Shaping a minibinder against an Endozoicomonas sensory transduction regulator

The site on this sensory transduction regulator from Endozoicomonas poses a problem of mixed chemistry. Greasy side chains in helical and strand segments lie beside serine, asparagine and a loop bearing an aspartate, and a binder has to cover the former while accommodating polar groups that are costly to strip of water. Everything said here about binding, structures and outcomes alike, is computed rather than measured.

Target sequence: MHELLIPDVAQIEAWLRQAGYEFWMCDKCDGLHISALQQLDGILDSRLFIEPYGILFSTEMDLKLSSVMKLNAELGRFNASLPTMKLFMEIMDNGGALLVSSDALITTKGVTYDQFYDFLDMTVEAKKWLLNECHELQVIFQGETGPTAHQSEVTPSLH

Starting minibinder, 86 residues: NSKKEELFELLQSFSPDMILKITRALLKKGSDMTEDDVEVMFIVIEYFLRQYKDSPVLVDRLMDLIRKYSPEVYEVAQEILAKVRQ

Backbone model:
């Protein structure tokens, strides 16, 4: 935990298990899917990527296309509230829209488990807060009418 | 009306290329568009035509895009353009 490491994939997997975060890999994709976010309503994809500079934590939220103007007006506030995270929208050719949230941990000089854990845990909580804000703004695509949703959990803790 | 005025204000921060991307994405939904999608689409089209009516290049880009996806929306957009230029 005090040892400085430049983590490879195997080390990141070990640290995820140590942190108690479930993850999985698919056959044809890069990265490690983070179950704590991937399972949430409105999250299409949430992965850690191992890059030459470090670890990229990228999450894609499914947006109502008719609400992208409304969301765009909030991006400044969200970026100010989330100082380590990059937020941007992507308009897809298939008629959908995404809000992408990305954060990175630089590892080129080594990091400890504690630094990885803080990065992971803080970023997960920040993305949960962001998702809740987007649900409250009613910009998240719901697809079909499901059971009446209630807040499932989640208190944003970015301050 | 008030929704139109609100959306017009919000659209001021968008480049014409982004507005064209939004319009294209809405038109590609076709019959899957909700009533809200249709309302937003026509507000976005009207905003673009009002804002860029004096740019033949931008007007042609929008009108060609609409014509590609829907003759019905194209007819309405032509009426909007005529009114905007009065």
């Amino acid at each position: 935990m005090h040892e400085l490491l430049i983590p490879d994939v195997a080390q990141i997997e070990a640290w995820l298990r140590q942190a108690g975060y479930e993850f999985w890999m698919c056959d044809k994709c890069d990265g490690l899917h983070i179950s704590a976010l991937q399972q949430l309503d409105g999250i299409l994809d949430s992965r850690l990527f191992i890059e030459p500079y470090g670890i990229l934590f990228s999450t894609e939220m499914d947006l109502k296309l008719s609400s992208v103007m409304k969301l765009n007006a909030e991006l400044g506030r969200f970026n100010a509230s989330l100082p380590t995270m990059k937020l941007f929208m992507e308009i897809m050719d298939n008629g959908g829209a995404l809000l992408v949230s990305s954060d990175a941990l630089i590892t080129t000089k080594g990091v400890t488990y504690d630094q990885f854990y803080d990065f992971l845990d803080m970023t997960v909580e920040a993305k949960k807060w962001l998702l809740n804000e987007c649900h409250e703004l009613q910009v998240i695509f719901q697809g079909e009418t499901g059971p009446t949703a209630h807040q499932s959990e989640v208190t944003p803790s970015l301050h | 009306n008030s929704k139109k005025e609100e959306l017009f204000e919000l659209l001021q921060s968008f480049s014409p290329d982004m507005i064209l991307k939004i319009t294209r994405a809405l038109l590609k939904k076709g019959s899957d568009m909700t009533e809200d999608d249709v309302e937003v689409m026509f507000i976005v089209i009207e905003y673009f035509l009002r804002q860029y009516k004096d740019s033949p290049v931008l007007v042609d880009r929008l009108m060609d895009l609409i014509r590609k996806y829907s003759p019905e929306v194209y007819e309405v957009a032509q009426e909007i353009l005529a009114k905007v230029r009065q």

At the start, the binder's L7, L10 and L11 in helix 1 and F14 in the following loop gather around target M69. Helix 2 reaches target L65, I91 and the loop at D93, while helix 3 meets target S66. Each design mutates the best binder so far, called the parent, and is compared with it.

The first design carries D37N, in helix 3, where the aspartate only grazes target S66. Taken on its own, D37N appears to disfavor predicted binding strongly, and it is dropped. The variant cannot be placed on the target with confidence. Since asparagine keeps roughly the same shape, the lost charge may matter, though so faint a contact does not explain why.

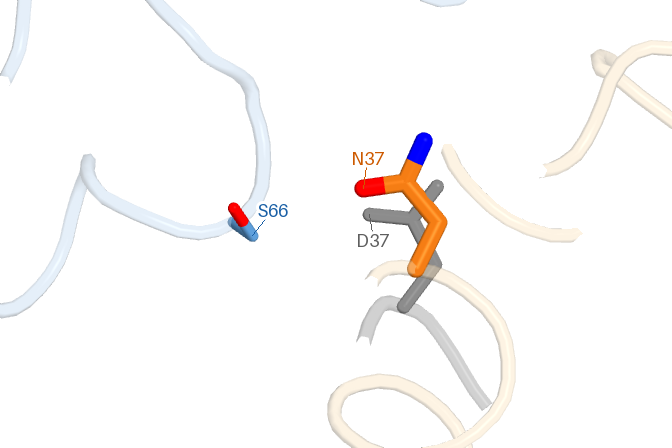
D37N beside target S66, with the old side chain in gray, the new one in orange and the target residue in blue. In every panel, a dashed line is a polar contact in that particular model; the text counts only contacts that most of the models share.

Next comes S13A+D36E. In the parent, S13 in helix 1 hydrogen-bonds to target N72, and D36 in helix 3 to target S66. There is reason to expect that S13A+D36E makes binding much stronger, and this design becomes the parent. A13 now just brushes N72, E36 rests against S66, and binder K29 gains contact with target G95. The two hydrogen bonds may have been worth little, as is common where water competes, but neither mutation can be credited separately.

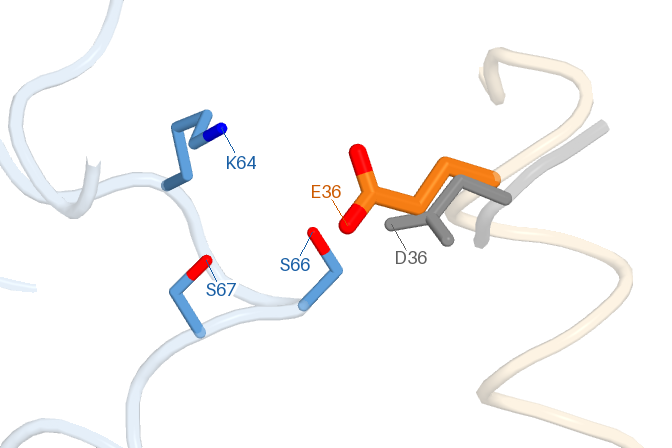
D36E with target K64, S66 and S67.

E36K+V44E alters two positions in helix 3: E36, which lies against target S66, and V44, which scarcely reaches target M69. This pair tends to worsen modelled binding sharply, so the parent stays. No reliable arrangement of the complex emerges. Reversing the charge at position 36 near target K64 could be repulsive, and a carboxylate at position 44 could be poorly suited to a greasy neighborhood. Either or both may be responsible.

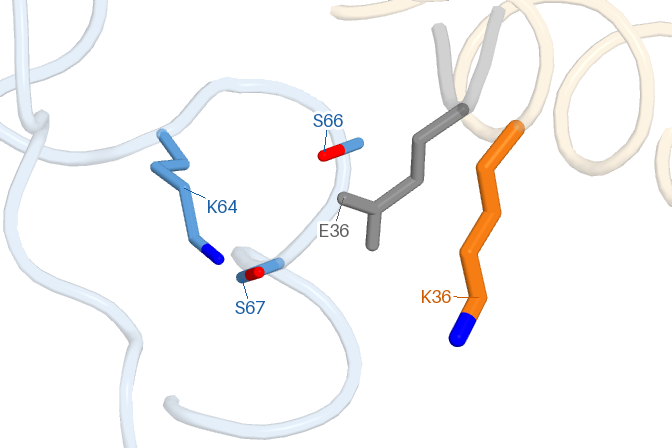
E36K, laid onto the parent's pose, with target K64, S66 and S67.

F14V changes the loop residue after helix 1, whose aromatic ring lies against target M69 and N72. The predicted change in binding for F14V is a decrease, and phenylalanine is retained. Valine makes only glancing contact with those two residues, although binder M18 picks up target I91. The short, branched side chain probably cannot span the distance that the ring covers, and the contact gained elsewhere does not seem to compensate.

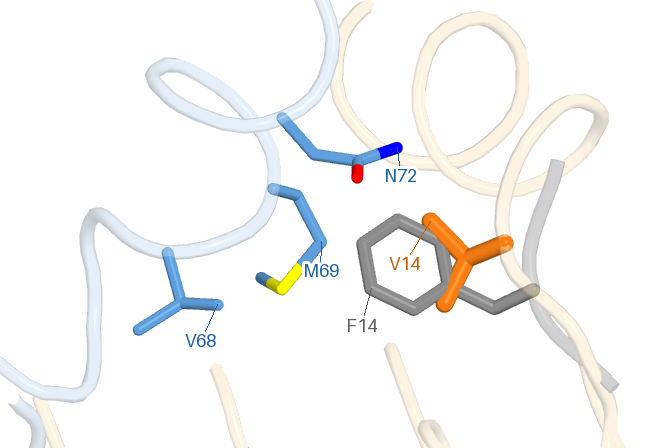
F14V with target V68, M69 and N72.

K29L replaces a lysine in helix 2 that rests on target G95. Taken on its own, K29L appears binding-neutral in the prediction, and the parent keeps its lysine. Leucine rests on the same glycine. Lysine has a long hydrocarbon stretch beneath its charged tip, so both side chains can plausibly supply the same modest contact, with the charge contributing little.

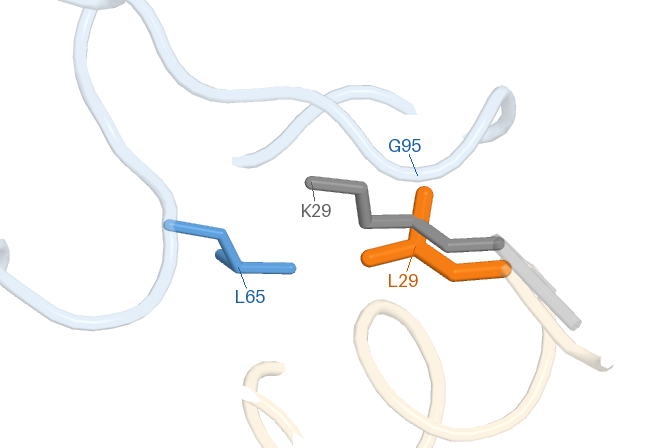
K29L with target L65 and G95.

Also in helix 2, L26V changes the leucine that sits against target L65. There is reason to expect that L26V makes binding much weaker, and it is not kept. Valine still touches L65, but the surroundings adjust: binder A25 loses target G95, binder L10 gains target K70, and binder E36 forms a hydrogen bond to target S66. A smaller side chain may leave the interface less well filled, and valine's branching near the backbone is less favorable in a helix. New contacts alone are no sign of a better design.

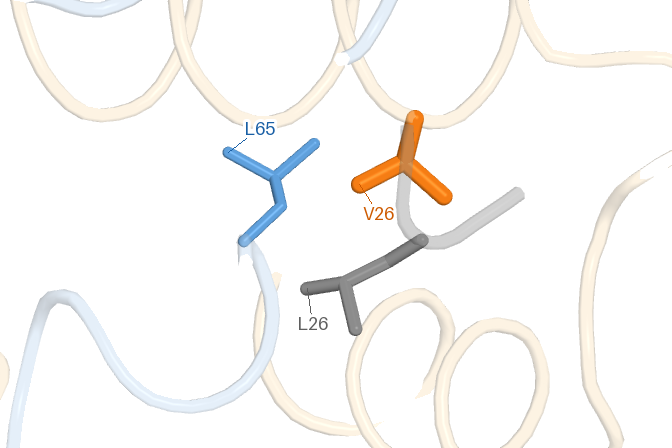
L26V with target L65.

Consider K21W+V40Q, which changes K21 in helix 2, lying against target I91, and V40 in helix 3, lying against target S66. The combination worsens computed binding by a wide margin and is set aside. The binder's placement is too uncertain for new contacts to be read. Tryptophan may be too bulky beside the target strand, or glutamine may put a longer, polar side chain where a compact one fits. This design cannot separate those possibilities.

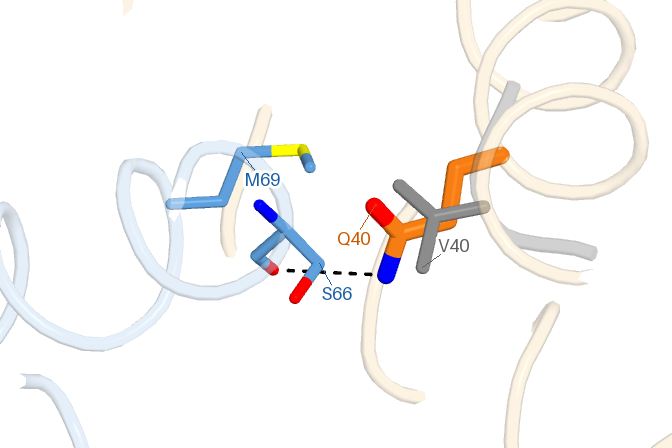
V40Q with target S66 and M69.

K3R lies near the beginning of helix 1, where the lysine makes no lasting contact with the target. The predicted change in binding is essentially none, and the parent stands. Arginine likewise finds no steady partner. That is a reasonable result for exchanging one positive side chain for another outside the interface.

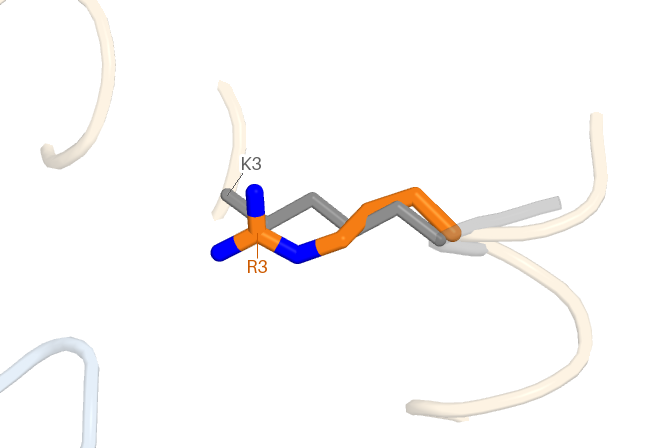
K3R, with no target residue near enough to be drawn.

D37G returns to the helix 3 aspartate that lightly touches target S66. On its own, D37G appears to disfavor modelled binding heavily, so D37 stays. Glycine remains at the fringe of S66, but three packing contacts disappear: binder K28 with target D93, binder K29 with target G95, and binder E36 with target S66. Glycine can loosen a helix, yet that would not account for the asparagine result. Both replacements remove the carboxylate, which suggests that it helps hold this part of the binder in position, by a route the direct contacts do not reveal.

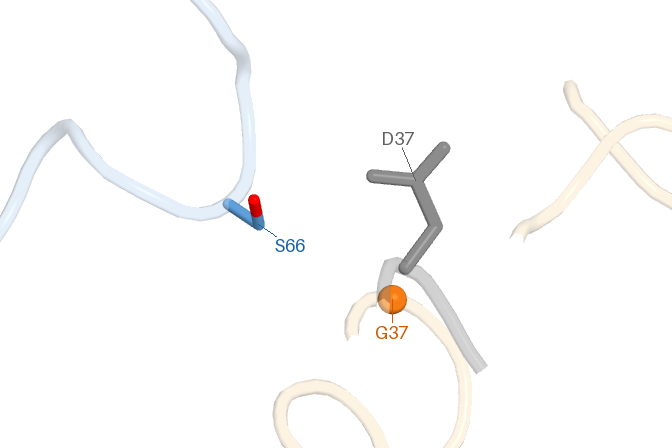
D37G with target S66.

K28H changes a helix 2 lysine that leans on target D93 and hydrogen-bonds to its backbone. There is reason to expect that K28H makes binding stronger, and it joins S13A and D36E in the new parent. Histidine settles against target N94, while binder A25 loses its contact with target G95. A compact ring may suit this loop better than a long, flexible lysine, which gives up more freedom when held still. The backbone hydrogen bond is apparently dispensable.

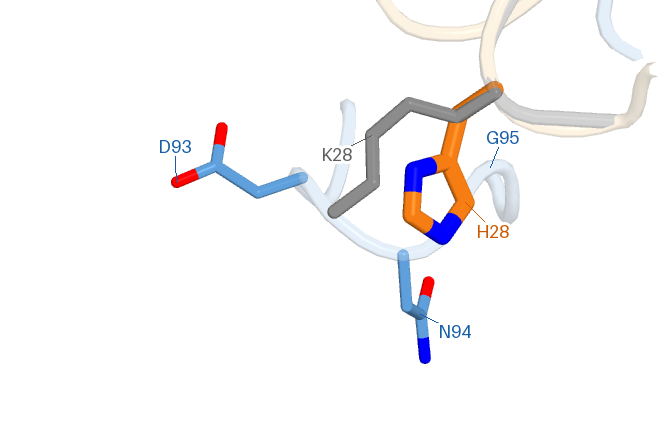
K28H with target D93, N94 and G95.

Consider D32R, in the loop between helices 2 and 3, where the aspartate has no regular partner on the target. It tends to leave predicted binding alone and is not carried forward. Arginine makes no persistent contact either, although the binder shifts on the target and its F14 loses a contact with target V68. The tolerance of a charge reversal suggests that this position is largely exposed to water.

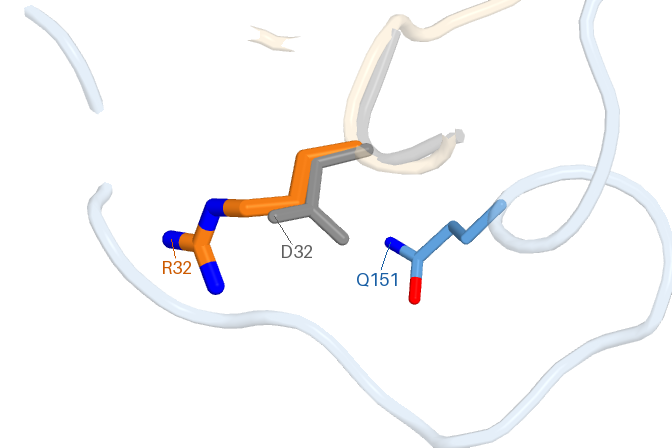
D32R, with the parent laid onto the new pose and target Q151 drawn.

L26F revisits the helix 2 leucine that meets target L65. The computed change in binding for L26F is an increase, and this design becomes the parent. Phenylalanine keeps the contact with L65 and extends to target S66. Across valine, leucine and phenylalanine, the predictions improve as the hydrophobic side chain grows, which suggests that there is space here that the ring fills most fully.

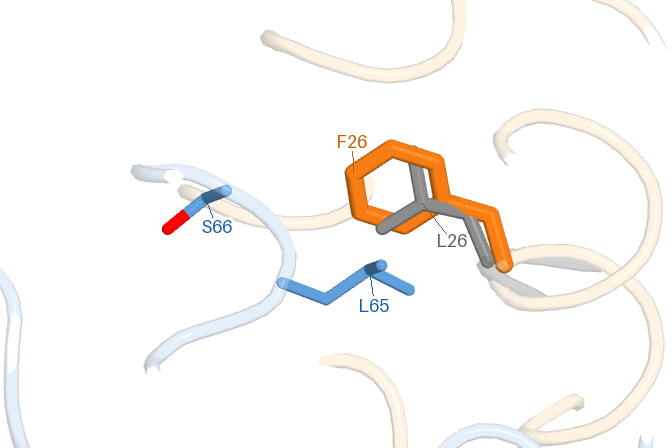
L26F with target L65 and S66.

V40M replaces the helix 3 valine that sits against target S66. Taken on its own, V40M appears to disfavor predicted binding, and valine is kept. The new methionine touches both S66 and M69 on the target, but binder L7 loses its contact with M69. The longer side chain may intrude on a surface that helix 1 already covers. The earlier design containing V40Q fits a preference for a compact residue here, though its second mutation makes it weaker evidence.

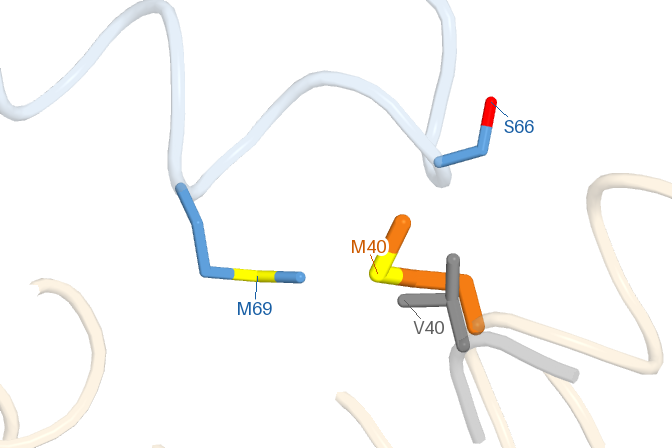
V40M with target S66 and M69.

One turn along helix 3, V44L changes the valine at the edge of target M69. There is reason to expect that V44L makes binding neither stronger nor weaker, so the parent is unchanged. Leucine makes fuller contact with M69, and binder I22 gains target L65. The contacts do not explain why this added packing brings no benefit, though M69 may already be adequately covered.

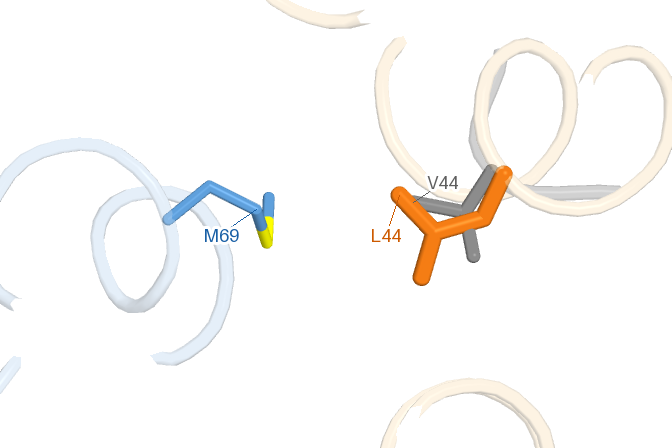
V44L with target M69.

Consider L10W+E36H, where L10 in helix 1 lies on target M69 and E36 in helix 3 lies on target S66. Together they tend to leave modelled binding about where it is, and neither is adopted. Tryptophan spreads over target M69, K70 and A73, while histidine only skims S66. A gain at one position might offset a loss at the other, or both mutations might be nearly neutral.

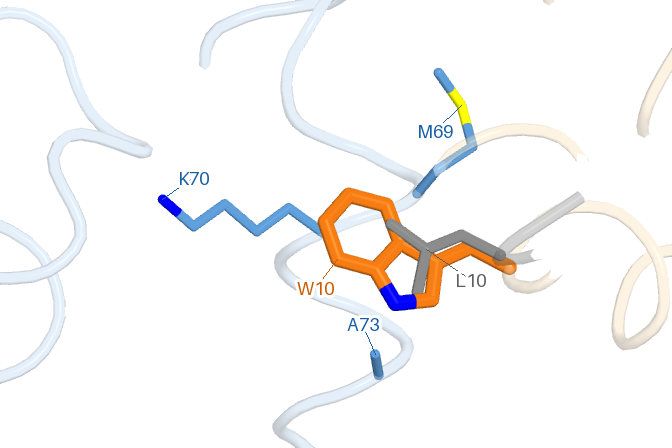
L10W with target M69, K70 and A73.

The best design overall is S13A+L26F+K28H+D36E. It is predicted to bind much better than the starting minibinder, and its interface is modelled with confidence.

Final sequence: NSKKEELFELLQAFSPDMILKITRAFLHKGSDMTEEDVEVMFIVIEYFLRQYKDSPVLVDRLMDLIRKYSPEVYEVAQEILAKVRQ

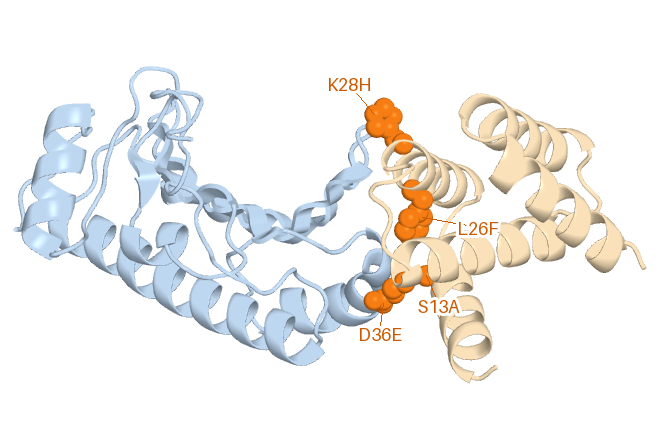
The whole final complex, with the target in pale blue, the binder in pale orange and the side chains that differ from the start as orange spheres.

For this target, the predictions favor a hydrophobic center with side chains of well-matched size. Binder L7, L10, L11 and F14 surround target M69, with F14 also covering target V68 and N72. Binder K21 and I22 lie on target I91, and A25 and F26 on target L65. Positions 14 and 26 do best with phenylalanine among the residues tried, whereas position 40, against target S66, does better with compact valine than with methionine.

At the polar rim, the predictions favor histidine at binder position 28 against target D93 and N94, the pairing of A13 with E36, and an aspartate at 37 despite its slight direct contact. Either lysine or leucine serves at position 29, over target G95. They argue against shrinking 14 or 26, lengthening 40, removing the carboxylate at 37, and the combinations E36K+V44E and K21W+V40Q. Close fit at the existing interface appears to matter more than simply adding contacts or preserving every hydrogen bond.